# Side-chain recognition between a minibinder and the protease Prp

The starting design was a helical minibinder of 85 residues, modelled against the ribosomal processing cysteine protease Prp from Oscillospiraceae.

Target sequence: MIHAEFEKIHNRFCAVRIHGHAEFADAGQDIVCSAVSSAVQYATLLITEIFHEKDEESAEGNFISVRLCTPEKGHSAGVLKGLCQHLQLISEDYPNTIEIIITEV

Starting binder sequence: SEDEEESEEEILEAIRKVHKAFAKVLKENPGDKEALLEALREQKEEIKDLPKEVQKLVLSAMIHQVDAAFGIEFTEEEIEEILSI

Predicted structure:
């Protein structure tokens, strides 16, 4: 099961943390893990290379973290919103693979 | 296995190339829906040799994340065209 925890502040996305358990990496799960990793890479590419906005990123083992430095302005909150929506679509196509949690503040 | 690990890395590298190519068009043509659709069609051709489920997930990420982030307002017909593998 992949766990994706998004944070919002003042109704704007400001962070995401993603971690997965290797016990679900058998057939079908390998596709979902790759898709999630790709989607995060695309989000960070949009934030840093397209919009030239700042974030704090970590990717070690089964853990990925992205935190926006200025979530109150710019485009990056919308980028994390797009990531969240995309992970929700993956979860609908691949049931019981991704748990998505959104926490205010 | 080393063979599995190399295959995954090759797939991920192909995906990175596609994401970078599309992101460049987005940077150069912000809000130009027709330019973005044409770029999506080009990137769809570039990844046609990848597994079909991978193609669908990559194209879905590019179109849905950009639509949500930038408010491009792709129509259902446009989305269905891109995601038709």
């Amino acid at each position: 099961m992949i766990h994706a925890e998004f944070e919002k502040i003042h109704n704007r996305f400001c962070a995401v943390r993603i971690h997965g358990h290797a016990e679900f990496a058998d057939a079908g799960q390998d596709i979902v893990c790759s898709a999630v990793s790709s989607a995060v890479q695309y989000a960070t590419l949009l934030i840093t290379e397209i919009f030239h906005e700042k974030d704090e990123e970590s990717a070690e083992g089964n853990f990925i973290s992205v935190r926006l430095c200025t979530p109150e302005k710019g485009h990056s909150a919308g980028v994390l919103k797009g990531l969240c929506q995309h992970l929700q679509l993956i979860s609908e196509d691949y049931p019981n693979t991704i748990e998505i949690i959104i926490t205010e503040v | 296995s080393e063979d599995e690990e190399e295959s995954e890395e090759e797939i991920l590298e192909a995906i990175r190339k596609v994401h970078k190519a599309f992101a460049k068009v987005l940077k150069e043509n912000p809000g130009d829906k027709e330019a973005l659709l044409e770029a999506l069609r080009e990137q769809k051709e570039e990844i046609k040799d990848l597994p079909k489920e991978v193609q669908k997930l990559v194209l879905s990420a590019m179109i849905h994340q950009v639509d949500a982030a930038f408010g491009i307002e792709f129509t259902e017909e446009e989305i269905e065209e891109i995601l038709s593998i």

The binder laid its first and third helices across a largely helical face of the target. Its His19, Phe22, Met62, Gln65 and Val66 gathered around target Tyr42. To one side, binder Ala23 and Lys27 rested on target Ile50; to the other, binder Leu57 met target Ala35, Ile90 and Tyr94.

All structures and binding outcomes here came from computation, not experiment. Each design was compared with its parent, the best design up to that point.

## 1. I15P and H19G

Following I15P and H19G, the predicted complex was less stable, and the parent was kept. In the binder's first helix, Ile15 had grazed target Ser38, while His19 had rested on target Ser38 and Tyr42. The mutant could not be placed reliably. Proline and glycine both tend to weaken helices, and glycine also removed the histidine ring, so either mutation could have been responsible.

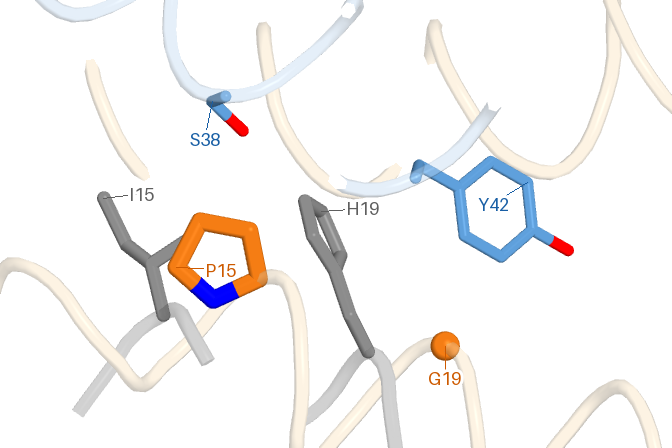
I15P and H19G near target Ser38 and Tyr42, with old side chains gray, new ones orange and target residues blue. Throughout, dashed lines are the polar contacts of just the one model drawn; a bond that most other predictions lack is treated as absent in the text.

## 2. E8K and F70L

Computed against the parent, E8K with F70L was about neutral for binding, and neither was retained. Binder Glu8 had lain near the like-charged target Asp30, but the lysine hardly reached that residue. In the third helix, Leu70 preserved the contact with target Phe51 and added target His75. Relieving the apparent repulsion and reshaping this hydrophobic contact brought no net gain.

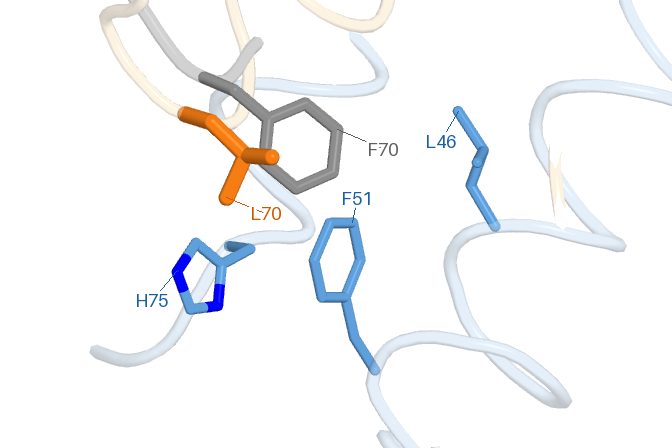
F70L beside target Leu46, Phe51 and His75.

## 3. Q65R

With Q65R in place, the binder was predicted to bind worse, and the mutation was dropped. Gln65, in its third helix, had hydrogen-bonded to the backbone of target Ala39 amid target Tyr42, Gly82, Leu83 and His86. No dependable binding arrangement emerged for arginine, whose length and charge probably suited this enclosed site poorly.

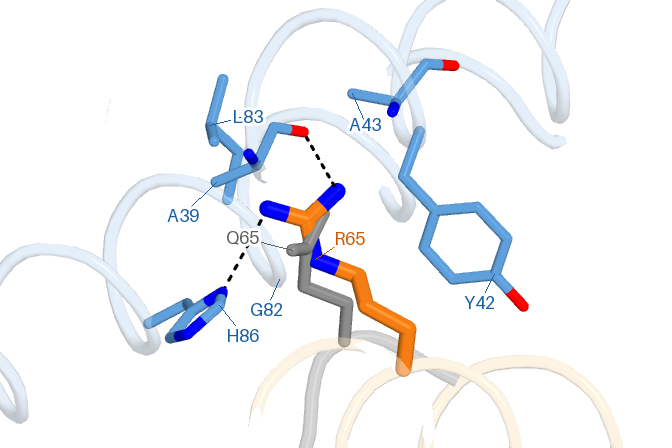
Q65R among target Ala39, Tyr42, Gly82, Leu83 and His86.

## 4. A69S

After A69S, the modelled complex was less stable, so alanine stayed. Its methyl group, on the binder's third helix, had touched target Val79. The mutant's position on the target was uncertain, but a hydroxyl facing valine would plausibly give up water without gaining a hydrogen-bond partner.

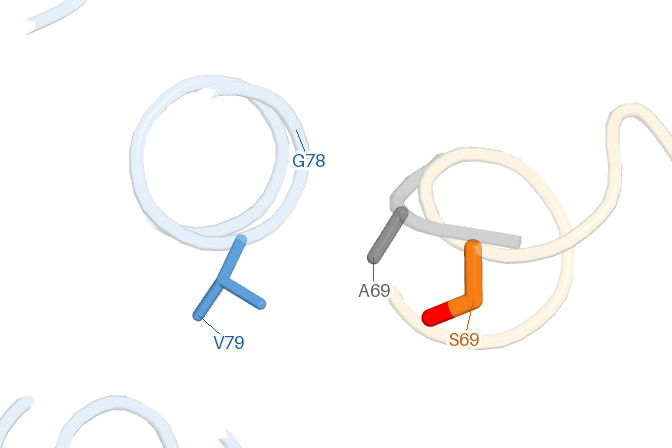
A69S opposite target Gly78 and Val79.

## 5. Q65H

Relative to the parent, Q65H was computed to be unfavorable for binding and was discarded. Like the arginine mutant, it had no well-defined placement. A rigid imidazole may have been too broad for the space between target Tyr42 and Gly82, where flexible glutamine had reached the target backbone.

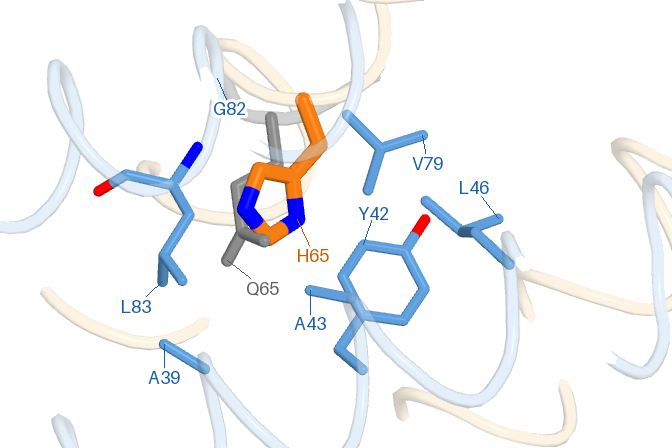
Q65H among target Ala39, Tyr42, Leu46, Val79 and Gly82.

## 6. F74L

Carrying F74L, the binder was expected to bind about as well as the parent, which was kept. Neither side chain at this binder loop position made lasting contact with the target. Some packing lapsed elsewhere, including that of binder Leu57 on target Tyr94, without evident cost.

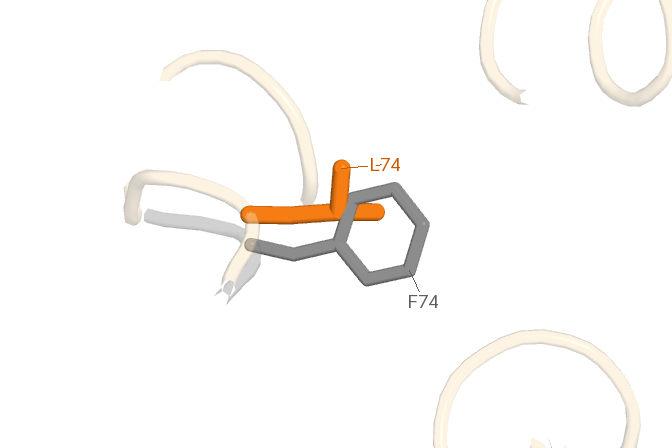
F74L, with no target residue close enough to be drawn.

## 7. A23G

Following A23G, the predicted complex was far more stable, and this design became the parent. Binder Ala23 had pressed against target Leu45 and Ile50, whereas glycine only skimmed target Tyr42, Leu46 and Ile50.

The gains lay elsewhere. Binder Leu26 met target Phe51, binder Lys27 hydrogen-bonded to the backbone of target Ile50, and binder Gln65 bonded to target His86, although binder Phe22 and Leu57 lost some packing. Glycine usually costs helix stability, but removing the methyl group probably let the first helix settle more favorably against the target.

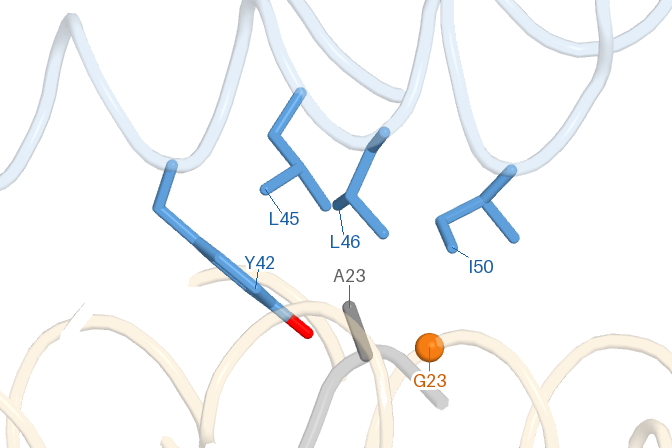
A23G facing target Tyr42, Leu45, Leu46 and Ile50.

## 8. V54Y and H64Q

The computed effect of V54Y with H64Q was positive for binding, and both were carried forward. In the third helix, Val54 had lacked a regular partner, while Tyr54 reached target Ile31. Binder Gln64 kept histidine's contact with target Leu89, added packing on target Gln85 and His86, and hydrogen-bonded to that glutamine. A salt bridge also formed between binder Lys56 and target Asp93, while binder Gln65 lost its bond to target His86. The larger ring and the flexible amide could each have helped, but their contributions were not separated.

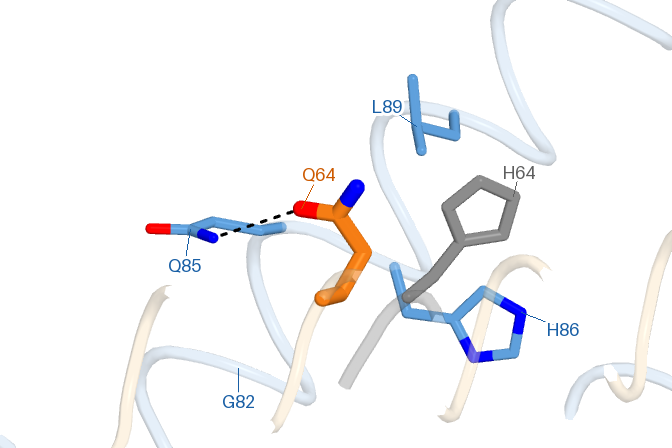
H64Q beside target Gly82, Gln85, His86 and Leu89.

## 9. K20L and D67H

With K20L and D67H in place, predicted binding was far worse, and the parent stood. In the first helix, position 20 exchanged a salt bridge with target Glu49 for packing on target Leu45. In the third, Asp67 had hydrogen-bonded to target Gln85, which histidine merely brushed, and binder Gln64 lost its bond to the same residue. Nonpolar contact apparently failed to repay the lost polar pairings, though neither mutation could be blamed alone.

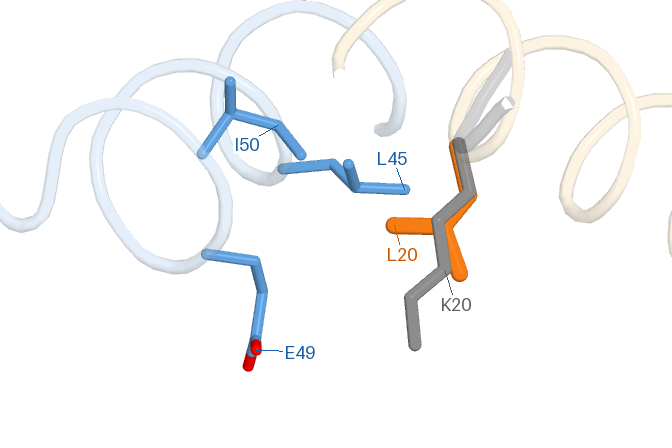
K20L near target Leu45, Glu49 and Ile50.

## 10. D67M

After D67M, the modelled complex was far less stable, and aspartate was retained. Methionine found no persistent contact, and the hydrogen bonds from binder positions 64 and 67 to target Gln85 again vanished together. This single mutation suggested that Asp67 supported a small polar network, whose loss could also have harmed the preceding design.

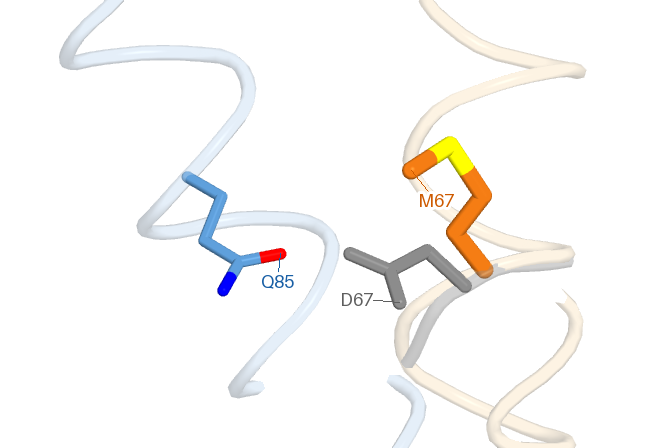
D67M beside target Gln85.

## 11. L26N

Computed against the parent, L26N was strongly negative for binding and was rejected. Leu26, in the binder's first helix, had only lightly touched target Leu46 and Phe51, yet the mutant had no trustworthy placement. Such slight contacts did not explain the size of the loss. Asparagine, polar and a poor helix former, may have disturbed the binder's own structure.

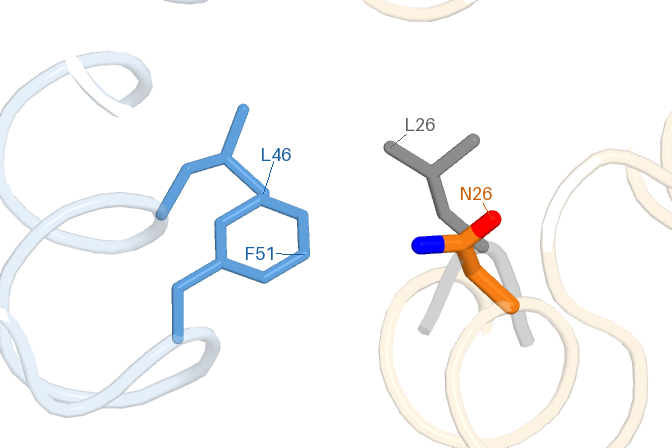
L26N, laid onto the parent's pose, near target Leu46 and Phe51.

## 12. E53K and Y54M

Bearing E53K and Y54M, the binder was predicted to bind far worse, and neither was kept. Binder Glu53 and Tyr54 had both leaned on target Ile31. Lysine only grazed target Tyr94, methionine had no consistent partner, and binder Glu8 lost a hydrogen bond to target Ser34. Uncovering target Ile31 was a likely cause, but the charge reversal and the loss of the ring could not be disentangled.

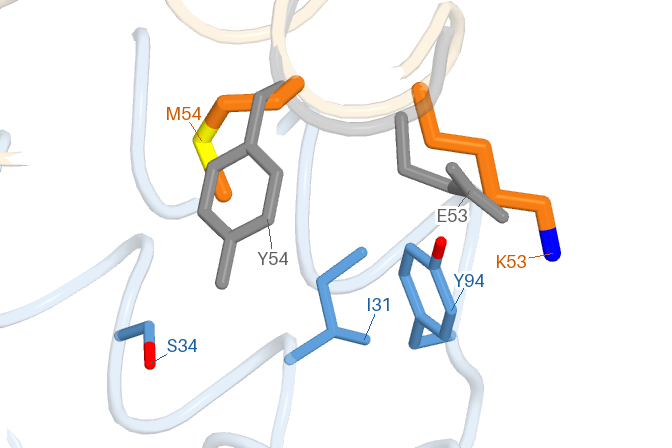
E53K and Y54M near target Ile31, Ser34 and Tyr94.

## 13. K27I

Following K27I, the predicted complex was far less stable, leaving the parent unchanged. Binder Lys27 had lain against target Ile50 and Phe51 while hydrogen-bonding to the former's backbone. No convincing bound arrangement was found for the mutant. Isoleucine could not supply that bond, and its branching close to the main chain may have crowded the first helix against the target.

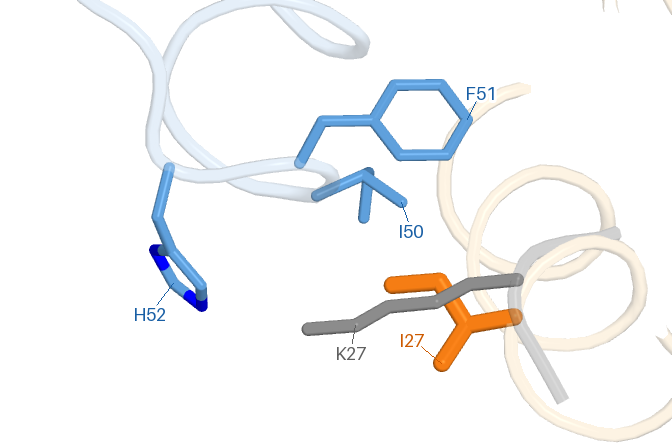
K27I beside target Ile50, Phe51 and His52.

## 14. Q65A

Compared with the parent, Q65A was computed to be strongly unfavorable and was set aside. By this stage, binder Gln65 lay among target Tyr42, Leu46, Val79 and Gly82, bonding to the valine's backbone. Alanine retained only the tyrosine contact, and binder Lys27, Leu57 and Ala61 also lost packing. A methyl group apparently offered neither the reach nor the polar bond to hold this central site.

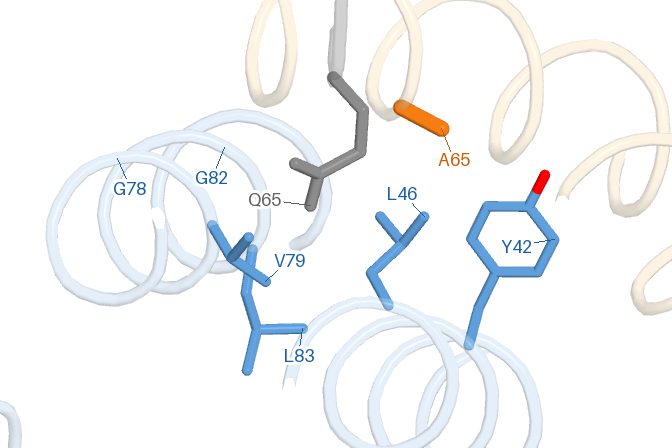
Q65A among target Tyr42, Leu46, Val79 and Gly82.

## 15. A69I

With A69I in place, the binder was expected to bind far better, and it became the new parent. Binder Ala69 had no longer been making sustained contact, whereas isoleucine reached target Phe51, His75 and Val79. Binder Lys27 also gained a hydrogen bond to target His52. The larger hydrocarbon probably filled a mostly nonpolar hollow, consistent with the poor result for small, polar serine.

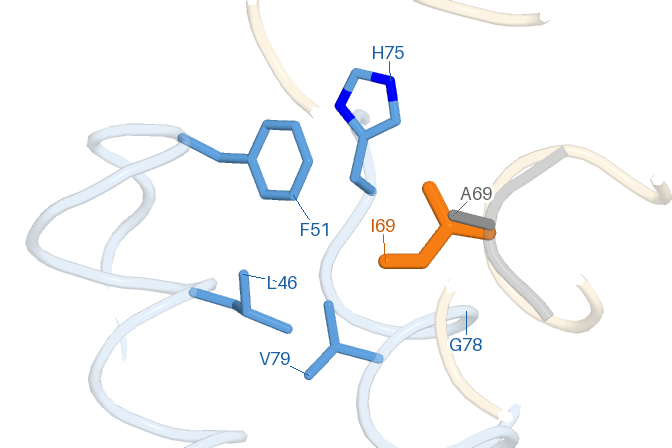
A69I facing target Leu46, Phe51, His75 and Val79.

## 16. Q65S

After Q65S, the modelled complex was about equally stable, and glutamine stayed. Serine gave up the broader packing and the backbone bond, but it touched target Tyr42 and hydrogen-bonded to it, while binder Ile69 gained contact with target Gly78. The replacement bond may explain why serine fared better than alanine, although this parent also had Ile69, which could have cushioned the loss.

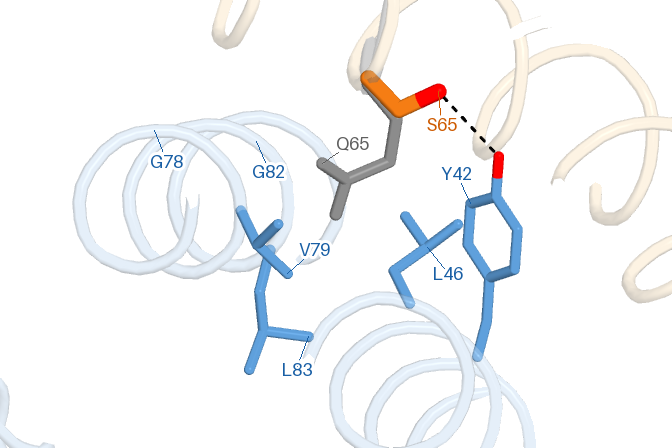
Q65S among target Tyr42, Leu46, Gly78, Val79 and Gly82.

## 17. K27A

The computed effect of K27A on binding was essentially flat, and it was not adopted. Alanine surrendered the hydrogen bonds to target Ile50 and His52 and rested on target Phe51 instead. Those bonds therefore seemed dispensable in this parent. The earlier penalty for isoleucine may have reflected its shape, or the absence of support from binder Ile69 at that stage.

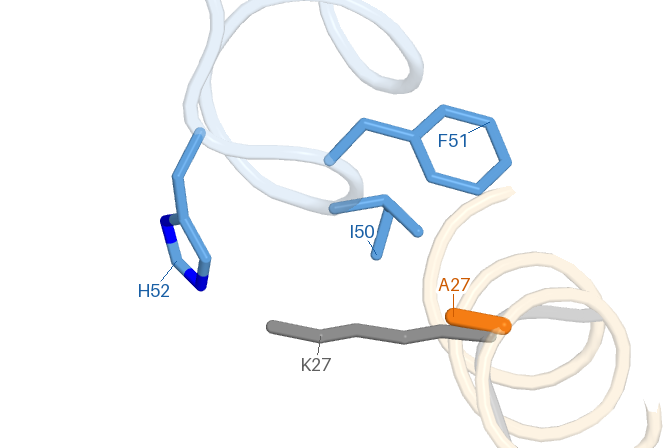
K27A beside target Ile50, Phe51 and His52.

## 18. G23A

With the reversion G23A, the binder was predicted to bind worse, so glycine remained. Alanine recovered its packing on target Leu45 and Ile50, but binder Lys27 lost its bond to the target backbone. Since that bond had appeared dispensable, its loss was probably a sign that the methyl group had shifted the helix.

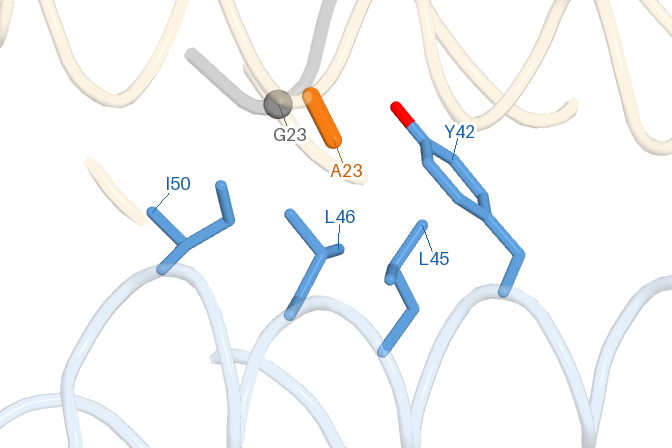
G23A facing target Tyr42, Leu45, Leu46 and Ile50.

## 19. E53D

Following E53D, the predicted complex was about as stable as the parent, which was retained. The shorter aspartate left target Ile31 and only brushed target Tyr94. Packing by binder Glu53 thus seemed unimportant, at least while the negative charge and neighboring Tyr54 were preserved.

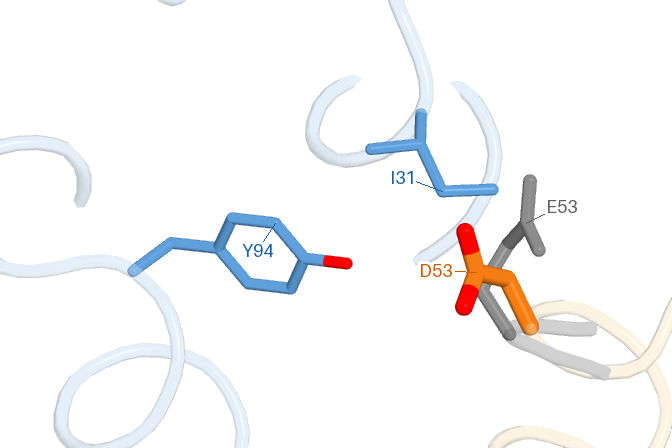
E53D near target Ile31 and Tyr94.

## The final design and the target's preferences

The best design was design 15, which carried A23G, V54Y, H64Q and A69I. It was predicted to bind far better than the starting design, with a confidently modelled interface.

Final binder sequence: SEDEEESEEEILEAIRKVHKAFGKVLKENPGDKEALLEALREQKEEIKDLPKEYQKLVLSAMIQQVDAIFGIEFTEEEIEEILSI

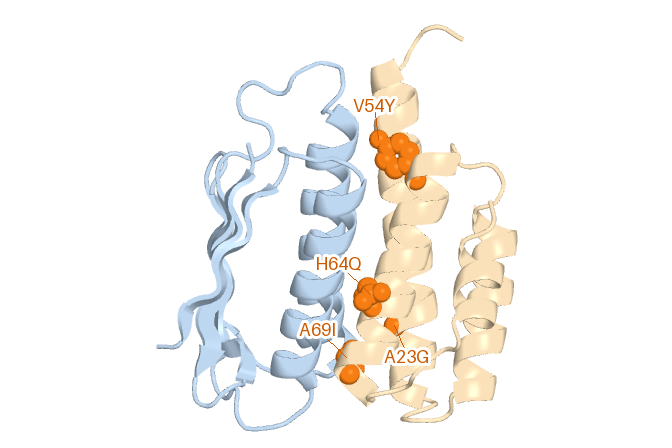
The final complex, with the target pale blue, the binder pale orange and side chains that differ from the start as orange spheres.

The predictions favored a binder that surrounded target Tyr42 with His19, Ala61, Met62 and Gln65. Binder position 65 suited a modestly sized hydrogen-bonding side chain, either glutamine or, alongside Ile69, serine. The clearest gains came from matching size to space: glycine at binder position 23, where the first helix passed target Ile50, and hydrophobic isoleucine at position 69, against target Phe51, His75 and Val79.

Around this core, the models favored polar Gln64 and Asp67 on the binder as partners for target Gln85. They also favored an acidic residue at binder position 53 together with Tyr54 over target Ile31, though the tyrosine was never tested alone. Nearby, binder Leu57 supplied nonpolar packing and binder Lys56 paired with target Asp93.

On the binder, the predictions argued against arginine, histidine or alanine at position 65, serine at 69, asparagine at 26, isoleucine at 27, loss of Asp67, and the helix-weakening combination of Pro15 and Gly19.